# Fitting a Minibinder to a DUF3124 Protein

The binder covers a surface made largely of β-strands on the DUF3124 domain-containing protein from *Bradyrhizobium*. One strand offers its backbone for hydrogen bonding, and beside it lies a patch of aromatic and aliphatic side chains bordered by loops.

Target sequence: MTAVPAENLAVSGSFYVPVYSSVSMSQGRLRADFSVTLSVHNTSETKPLVLKRIAYFDTEGKPVESYLKAPIALKPFATIEVFIPISDVRGGTGANFVVDWAAAGEIAEPAVEALMVGSVGPGHYAFISQGRPIRIVGKN

Starting binder, 71 residues: SDSSLEESFVVEPFVENGQDYVRFTFKLTLKKGKDVRKSRLEMVFPKDFVNDEILEFVPELAQFVKDLLLQ

A model of the two together, with the target as the first chain:
Amino acid sequence: MTAVPAENLAVSGSFYVPVYSSVSMSQGRLRADFSVTLSVHNTSETKPLVLKRIAYFDTEGKPVESYLKAPIALKPFATIEVFIPISDVRGGTGANFVVDWAAAGEIAEPAVEALMVGSVGPGHYAFISQGRPIRIVGKN
Amino acid sequence: SDSSLEESFVVEPFVENGQDYVRFTFKLTLKKGKDVRKSRLEMVFPKDFVNDEILEFVPELAQFVKDLLLQ
Repeated sequence: MTAVPAENLAVSGSFYVPVYSSVSMSQGRLRADFSVTLSVHNTSETKPLVLKRIAYFDTEGKPVESYLKAPIALKPFATIEVFIPISDVRGGTGANFVVDWAAAGEIAEPAVEALMVGSVGPGHYAFISQGRPIRIVGKN
Repeated sequence: SDSSLEESFVVEPFVENGQDYVRFTFKLTLKKGKDVRKSRLEMVFPKDFVNDEILEFVPELAQFVKDLLLQ
């Protein structure tokens, strides 16, 4: 983490990341529970990426938690992660993260994804949900 | 067509530290014009744990991951 640049943040965007704490299958007879790891990667080799918000919303779209008290800057190639343990059921089914980012000028698009990891007995399973761009925050 | 779906489902036995395991790998690539979306599900179980319930669970979770990609 580094200081937020003093320059005007002229470029911005947002990601929506579907995440799953629990999934029912076979009409409720089978269930898979997951921990969730959200990762946000600055893919720029040279420029800082400002993160303005990392917010977690439940199945009904209610805010559950926001993980940034103030904007932060990721150094080139740096990553920030947010972890939802398997015991945290506040998100319900079909929860999501929203990630708001900004930069002083043109920058490589961040990589944003969530890793779901679960287990049953001695077995384990995992899959990834890729973040999707949703809107450009800039008005001009 | 302007979209395509590639999928693979592989079952691979392996041995680690003298114990027998089975790995199930499900990969999906969805192409819509220039957009490419990928999903990957991996499951690993000790071989002696793979019973009828696990064999039902595996394709059900794979189908969920596929449905998520196709939304």

All structures and binding outcomes described here are computed rather than measured.

The binder's third strand pairs with target His124 and Ala126, while its helix lies across target Tyr20, Met25, Tyr125 and Phe127. Each trial makes substitutions in the incumbent, the best binder so far, and is compared with it.

## Trial 1

Phenylalanine in place of Met43 and tryptophan in place of Leu68 greatly weaken predicted binding. In the incumbent, Met43 on the third strand rests against target Tyr125, and Leu68 on the helix against target Tyr20 and Phe127. The variant cannot be placed reliably, so crowding by the larger rings is only an inference.

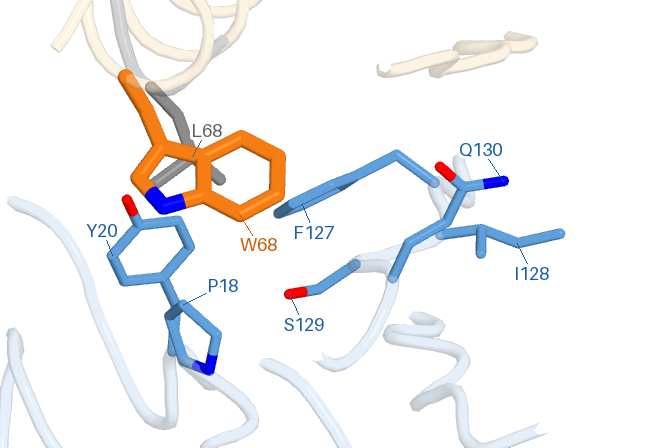
Tryptophan in place of Leu68 near target Tyr20 and Phe127, with the old side chain gray, the new one orange and target residues blue. In every panel, a dashed line is a polar contact in that particular model; the text counts only contacts that most of the models share.

## Trial 2

Tyrosine in place of Arg37 and tryptophan in place of Pro46 send predicted binding far down. On the third strand, Arg37 sits near the like charge of target Arg132, and Pro46 touches target Pro122. No dependable complex emerges. Any relief of repulsion is apparently outweighed, perhaps by the loss of compact, rigid proline.

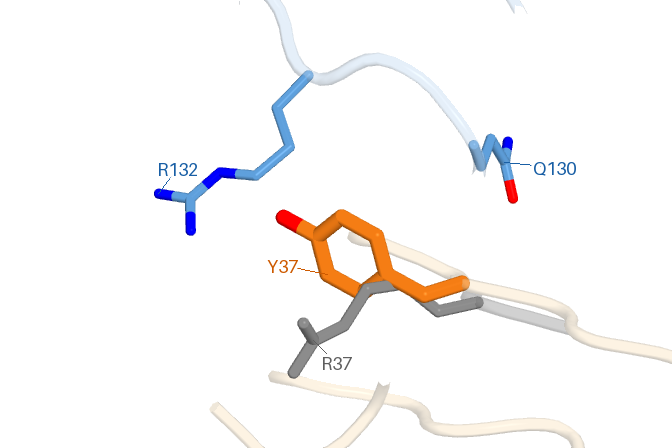
Tyrosine in place of Arg37, beside target Gln130 and Arg132.

## Trial 3

With serine in place of Val44 and tryptophan in place of Phe49, the modelled interface is likely worse than the incumbent's. Serine keeps the backbone hydrogen bond to target His124 but loses valine's packing there. In the binder's loop, tryptophan retains target Gly121 and Pro122 but gives up Val120. Reduced nonpolar contact may explain the decline.

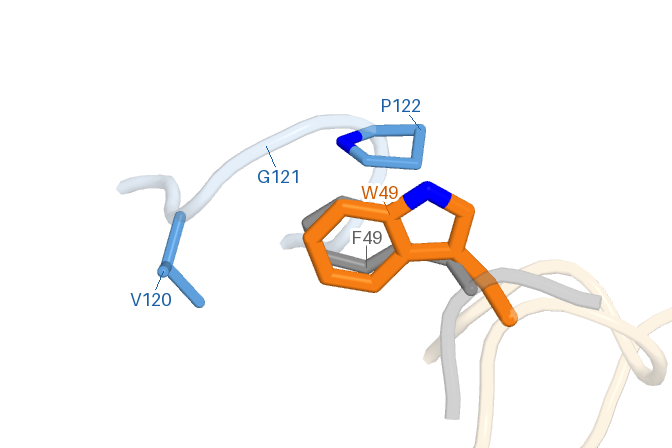
Tryptophan in place of Phe49, beside target Val120, Gly121 and Pro122.

## Trial 4

The variant with phenylalanine in place of Met43 and glutamine in place of Glu56 is predicted to bind less well. Phenylalanine still meets target Tyr125. On the helix, neutral glutamine loses the salt bridge to target Arg29 and only grazes target Leu30, a plausible cost. Since Phe43 permits a defined complex here, Trp68 probably contributes to the first trial's result.

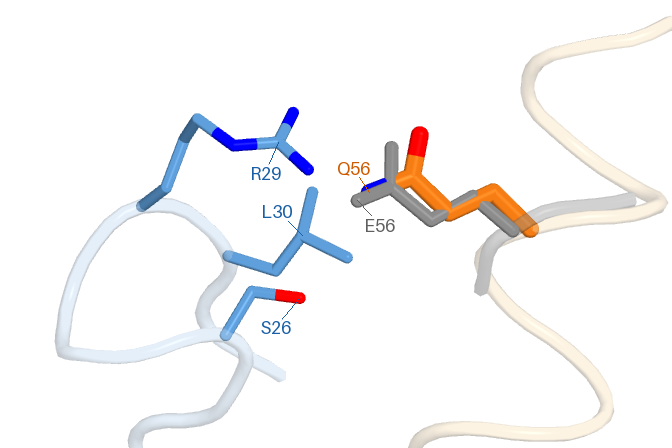
Glutamine in place of Glu56, near target Ser26, Arg29 and Leu30.

## Trial 5

With asparagine in place of Met43 and valine in place of Leu61, predicted affinity falls steeply. Both original residues touch target Tyr125, from strand and helix respectively, and Leu61 also meets target Met25. The variant finds no convincing placement, perhaps because a polar amide and a shorter branch cover this hydrophobic patch poorly.

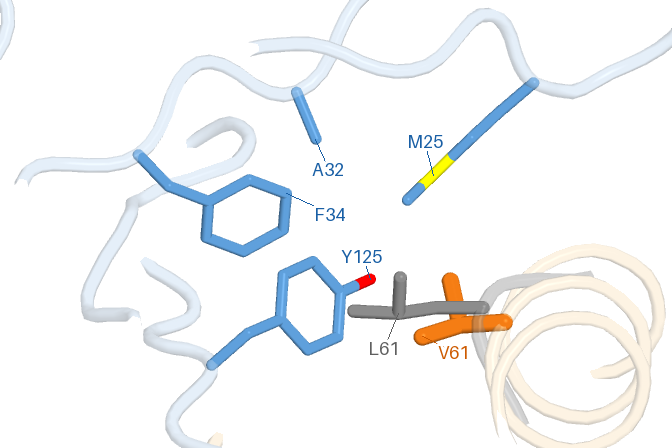
Valine in place of Leu61, near target Met25, Phe34 and Tyr125.

## Trial 6

Arginine in place of Lys31 and valine in place of Phe64 strengthen predicted binding. Position 31, on the second strand, has no lasting target contact with either residue. On the helix, valine keeps target Tyr20 and Val23, trades target Phe127 for Met25, and adds a backbone hydrogen bond to Tyr20. Binder Leu68 gains one to target Arg132, so the smaller side chain may let the helix settle closer. Both substitutions are carried forward.

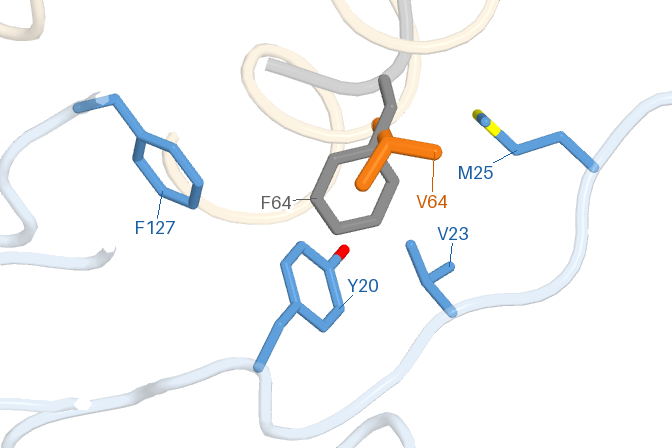
Valine in place of Phe64, among target Tyr20, Val23, Met25 and Phe127.

## Trial 7

Glutamate in place of Val65 and tryptophan in place of Leu69 take predicted binding far below the incumbent's. Late in the helix, Val65 leans on target Phe127, and the backbone of Leu69 bonds to target Arg132. The new complex is too uncertain to interpret, though burying a carboxylate against an aromatic ring would probably be costly.

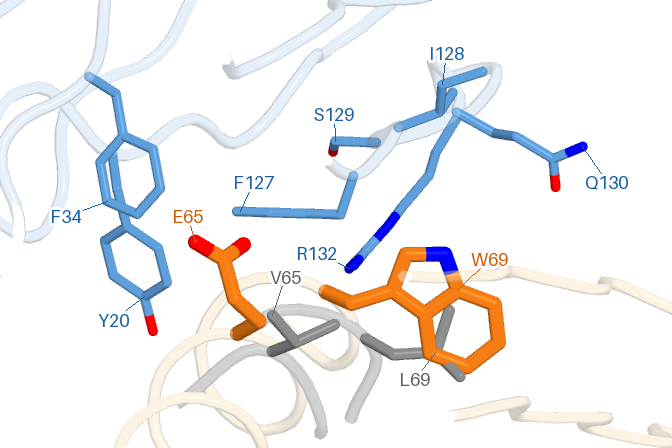
Glutamate in place of Val65 and tryptophan in place of Leu69, laid onto the incumbent's pose near target Phe127 and Arg132.

## Trial 8

With glutamine in place of Glu56 and glutamate in place of Leu61, the modelled interface is likely much worse. The substitutions remove the charge that pairs with target Arg29 and introduce one where leucine meets target Met25 and Tyr125. No reliable placement results. Gln56 allows one in trial 4, so suspicion falls mainly on Glu61.

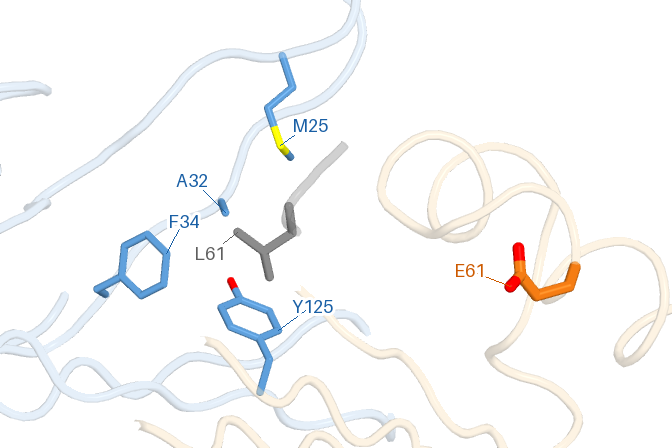
Glutamate in place of Leu61, laid onto the incumbent's pose near target Met25 and Tyr125.

## Trial 9

The variant with lysine in place of Arg31 and tyrosine in place of Phe49 is predicted to bind about as well as the incumbent. Position 31 still lacks a steady partner, while tyrosine keeps target Gly121 and Pro122 and loses Val120. A ring of similar size seems acceptable in this loop. Neither substitution is retained.

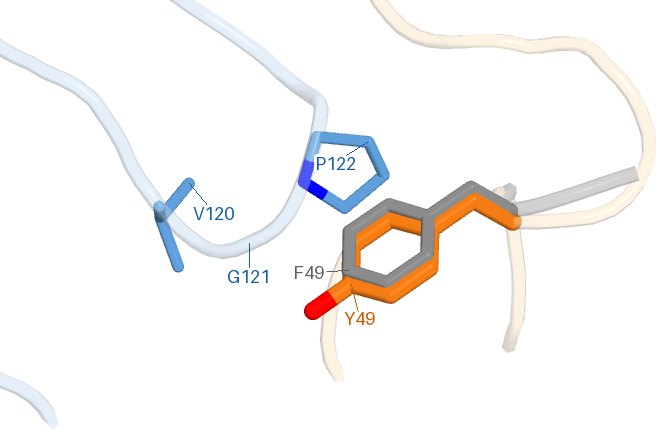
Tyrosine in place of Phe49, beside target Val120, Gly121 and Pro122.

## Trial 10

With valine in place of Glu42 and methionine in place of Leu61, predicted affinity rises. Valine, which suits β-strands, preserves the backbone bond to target Ala126. The longer, flexible methionine keeps target Met25 and Tyr125 and also reaches target Phe34. Either change may account for the gain, which comes although binder Glu56 loses its salt bridge to target Arg29. Both enter the incumbent.

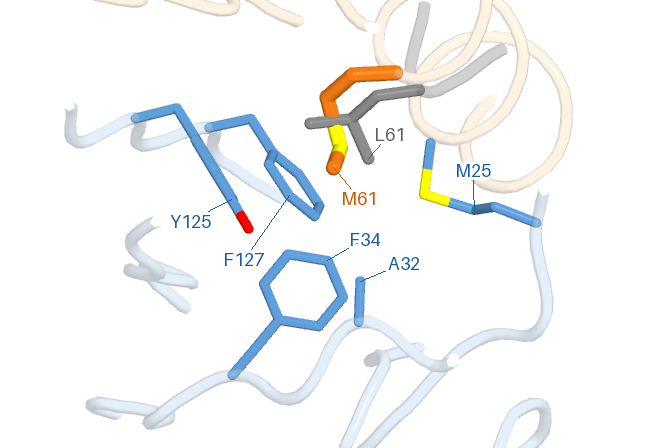
Methionine in place of Leu61, among target Met25, Phe34 and Tyr125.

## Trial 11

Alanine in place of both Val44 and Val64 leaves predicted binding about the same. The respective backbone bonds to target His124 and Tyr20 survive, and Ala64 still touches target Tyr20 and Val23. These contacts apparently need little side-chain bulk. The incumbent stands.

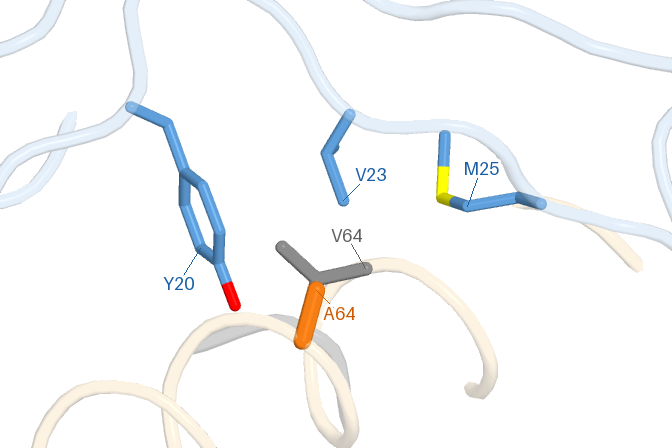
Alanine in place of Val64, near target Tyr20, Val23 and Met25.

## Trial 12

Isoleucine in place of both Leu41 and Phe57 drives predicted binding sharply down. Strand position 41 keeps target Phe127. On the helix, Phe57 spans target Met25, Leu30, Val120 and Tyr125, whereas isoleucine reaches only Leu30. Hydrogen bonds from binder Lys38, Ser39 and Val64 also disappear, suggesting that the ring helps seat the whole binder.

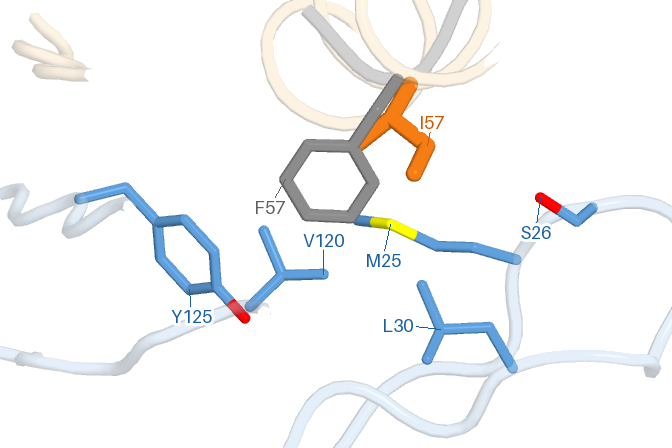
Isoleucine in place of Phe57, near target Met25, Leu30, Val120 and Tyr125.

## Trial 13

With tryptophan in place of Met43 and glutamine in place of Glu60, the modelled interface is likely far poorer. The incumbent's Glu60, on the helix, lies against target Met25 and hydrogen-bonds to target Ser26. Glutamine could in principle do likewise, making tryptophan's bulk beside target Tyr125 the likelier problem, but there is no trustworthy complex to confirm this.

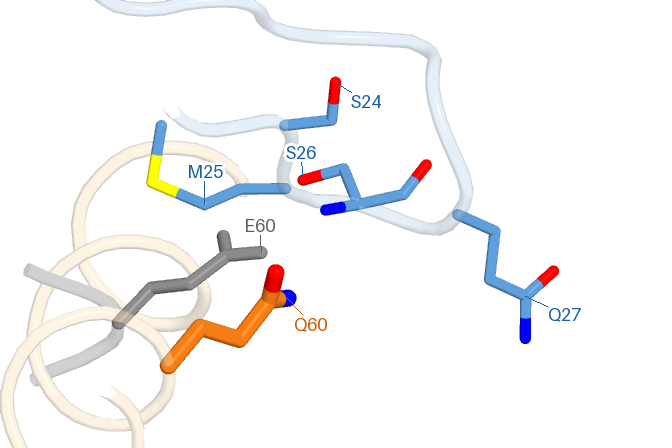
Glutamine in place of Glu60, beside target Met25, Ser26 and Gln27.

## Trial 14

The variant with proline in place of Glu60 and tyrosine in place of Leu69 is predicted to bind much more weakly. Proline still touches target Met25 but loses the hydrogen bonds to target Ser26, and its lack of an amide hydrogen may distort the helix. Position 69 also loses its backbone bond to target Arg132.

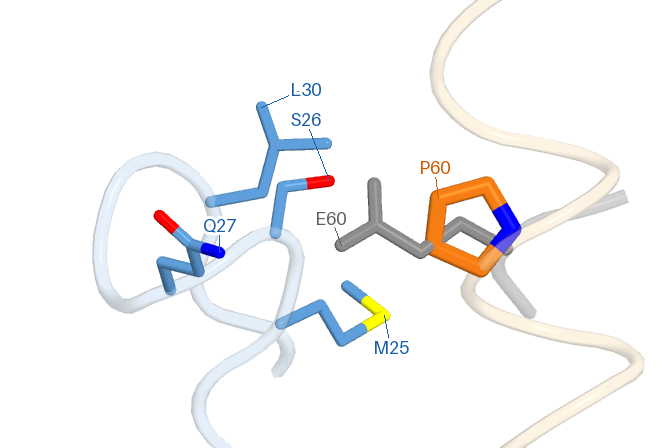
Proline in place of Glu60, beside target Met25 and Ser26.

## Trial 15

With lysine in place of Phe49 and aspartate in place of Leu68, predicted affinity falls. Lysine keeps target Pro122 but loses Gly121. Aspartate hydrogen-bonds to target Tyr20 and Ser129, yet gives up leucine's contact with target Pro18 and Val19. The new bonds may not repay the cost of stripping water from a charged group.

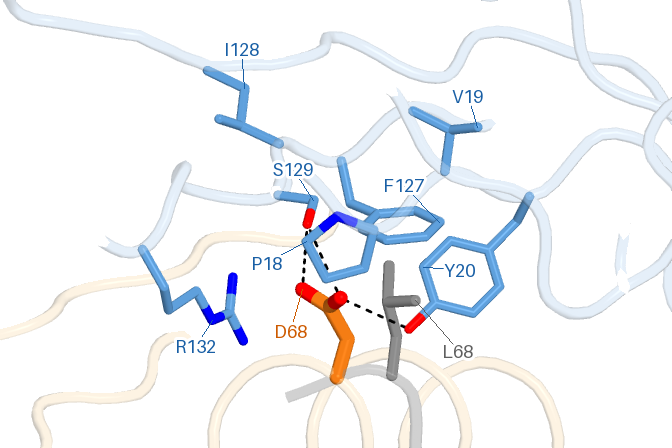
Aspartate in place of Leu68, near target Pro18, Tyr20, Phe127 and Ser129.

## Trial 16

Serine in place of Glu60 and isoleucine in place of Val64 roughly preserve predicted binding. Serine still meets target Met25 and bonds to target Ser26, so a charge seems unnecessary here. Isoleucine adds target Met25 and Phe127, and binder Glu56 regains its salt bridge. The contacts do not explain why no gain follows, and the incumbent stays.

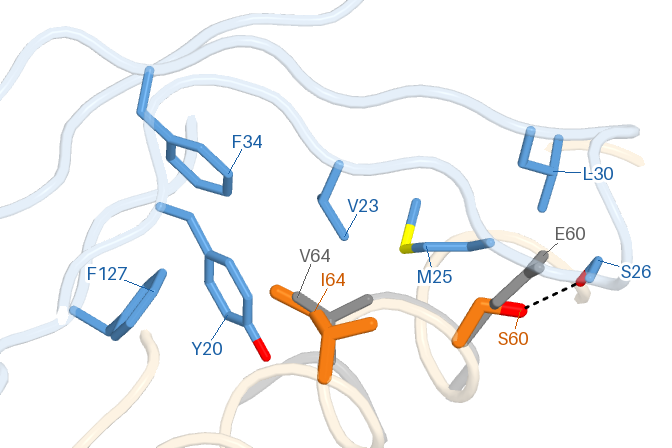
Isoleucine in place of Val64 and serine in place of Glu60, near target Tyr20, Met25, Ser26 and Phe127.

## Trial 17

Methionine in place of Ile54 and leucine in place of Phe57 put predicted binding far below the incumbent's. Helix position 54 loses only a glancing touch on target Val120. Leucine holds target Leu30 and Val120 but misses Met25 and Tyr125. As in trial 12, an aliphatic side chain seems unable to match the ring's reach.

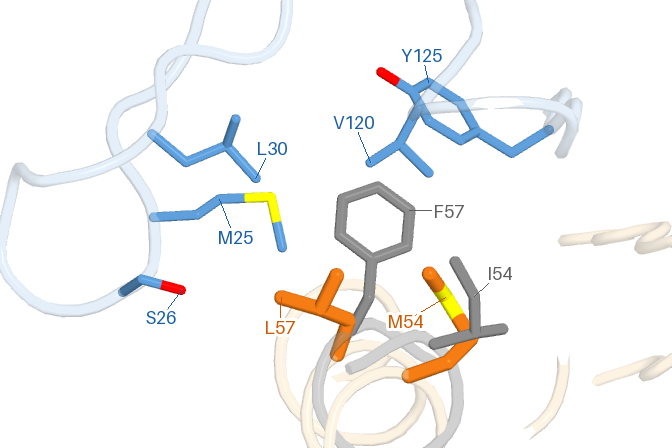
Leucine in place of Phe57 and methionine in place of Ile54, near target Met25, Leu30, Val120 and Tyr125.

## Trial 18

With threonine in place of Ser39 and leucine in place of Val64, the modelled interface is likely better. Threonine keeps the hydrogen bond to the backbone of target Ile128, and its branching may steady the third strand. Leucine retains valine's contacts and adds target Met25. Isoleucine also reaches Met25 without a gain in trial 16, so that contact alone is an incomplete explanation. Both substitutions are kept.

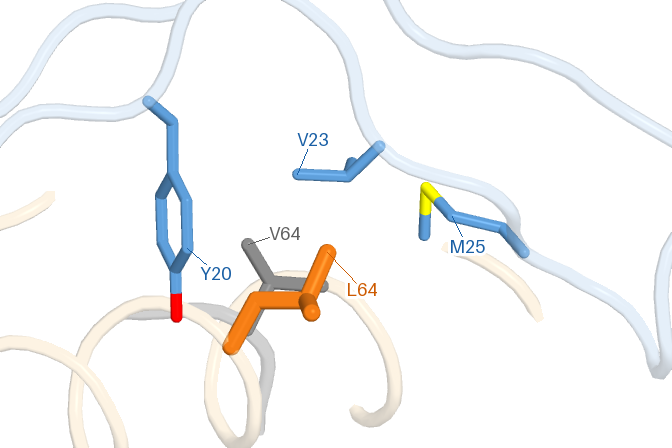
Leucine in place of Val64, beside target Tyr20, Val23 and Met25.

## What the target wants from a binder

The design from trial 18 is the best overall, with a confidently modelled interface and far better predicted binding than the start. It carries Arg31, Thr39, Val42, Met61 and Leu64.

Final sequence: SDSSLEESFVVEPFVENGQDYVRFTFKLTLRKGKDVRKTRLVMVFPKDFVNDEILEFVPEMAQLVKDLLLQ

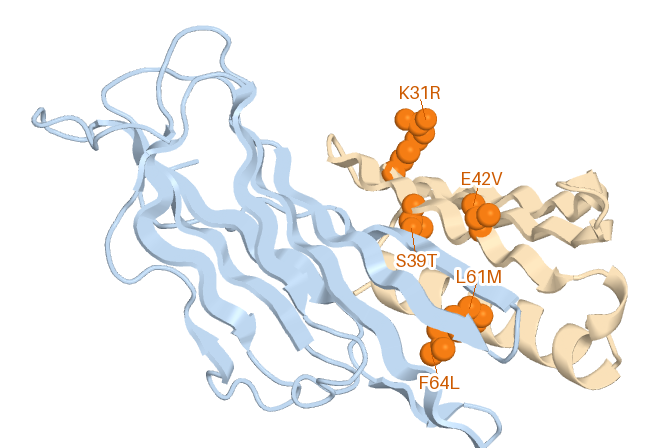
The final complex, with the target pale blue, the binder pale orange and side chains that differ from the start as orange spheres.

Because the substitutions come in pairs, preferences at single positions remain inferences. The predictions favor a binder strand whose positions 42 and 44 pair through the backbone with target Ala126 and His124. Small nonpolar residues suit both, accompanied by binder Thr39, Leu41, a flexible Met43, Phe45 and Pro46. Phenylalanine or tyrosine at loop position 49 covers target Pro122.

On the binder's helix, they favor phenylalanine at 57 and methionine at 61 over target Met25 and Tyr125, with a hydrogen-bonding side chain at 60 for target Ser26. Position 64 accepts a range of aliphatic residues, with leucine in the best design, while Val65 and Leu68 supply nonpolar cover for target Phe127.

They disfavor variants that put charge at binder positions 61, 65 or 68, aromatic rings at 43 or 69, or proline at 60, and those that remove the ring at 57.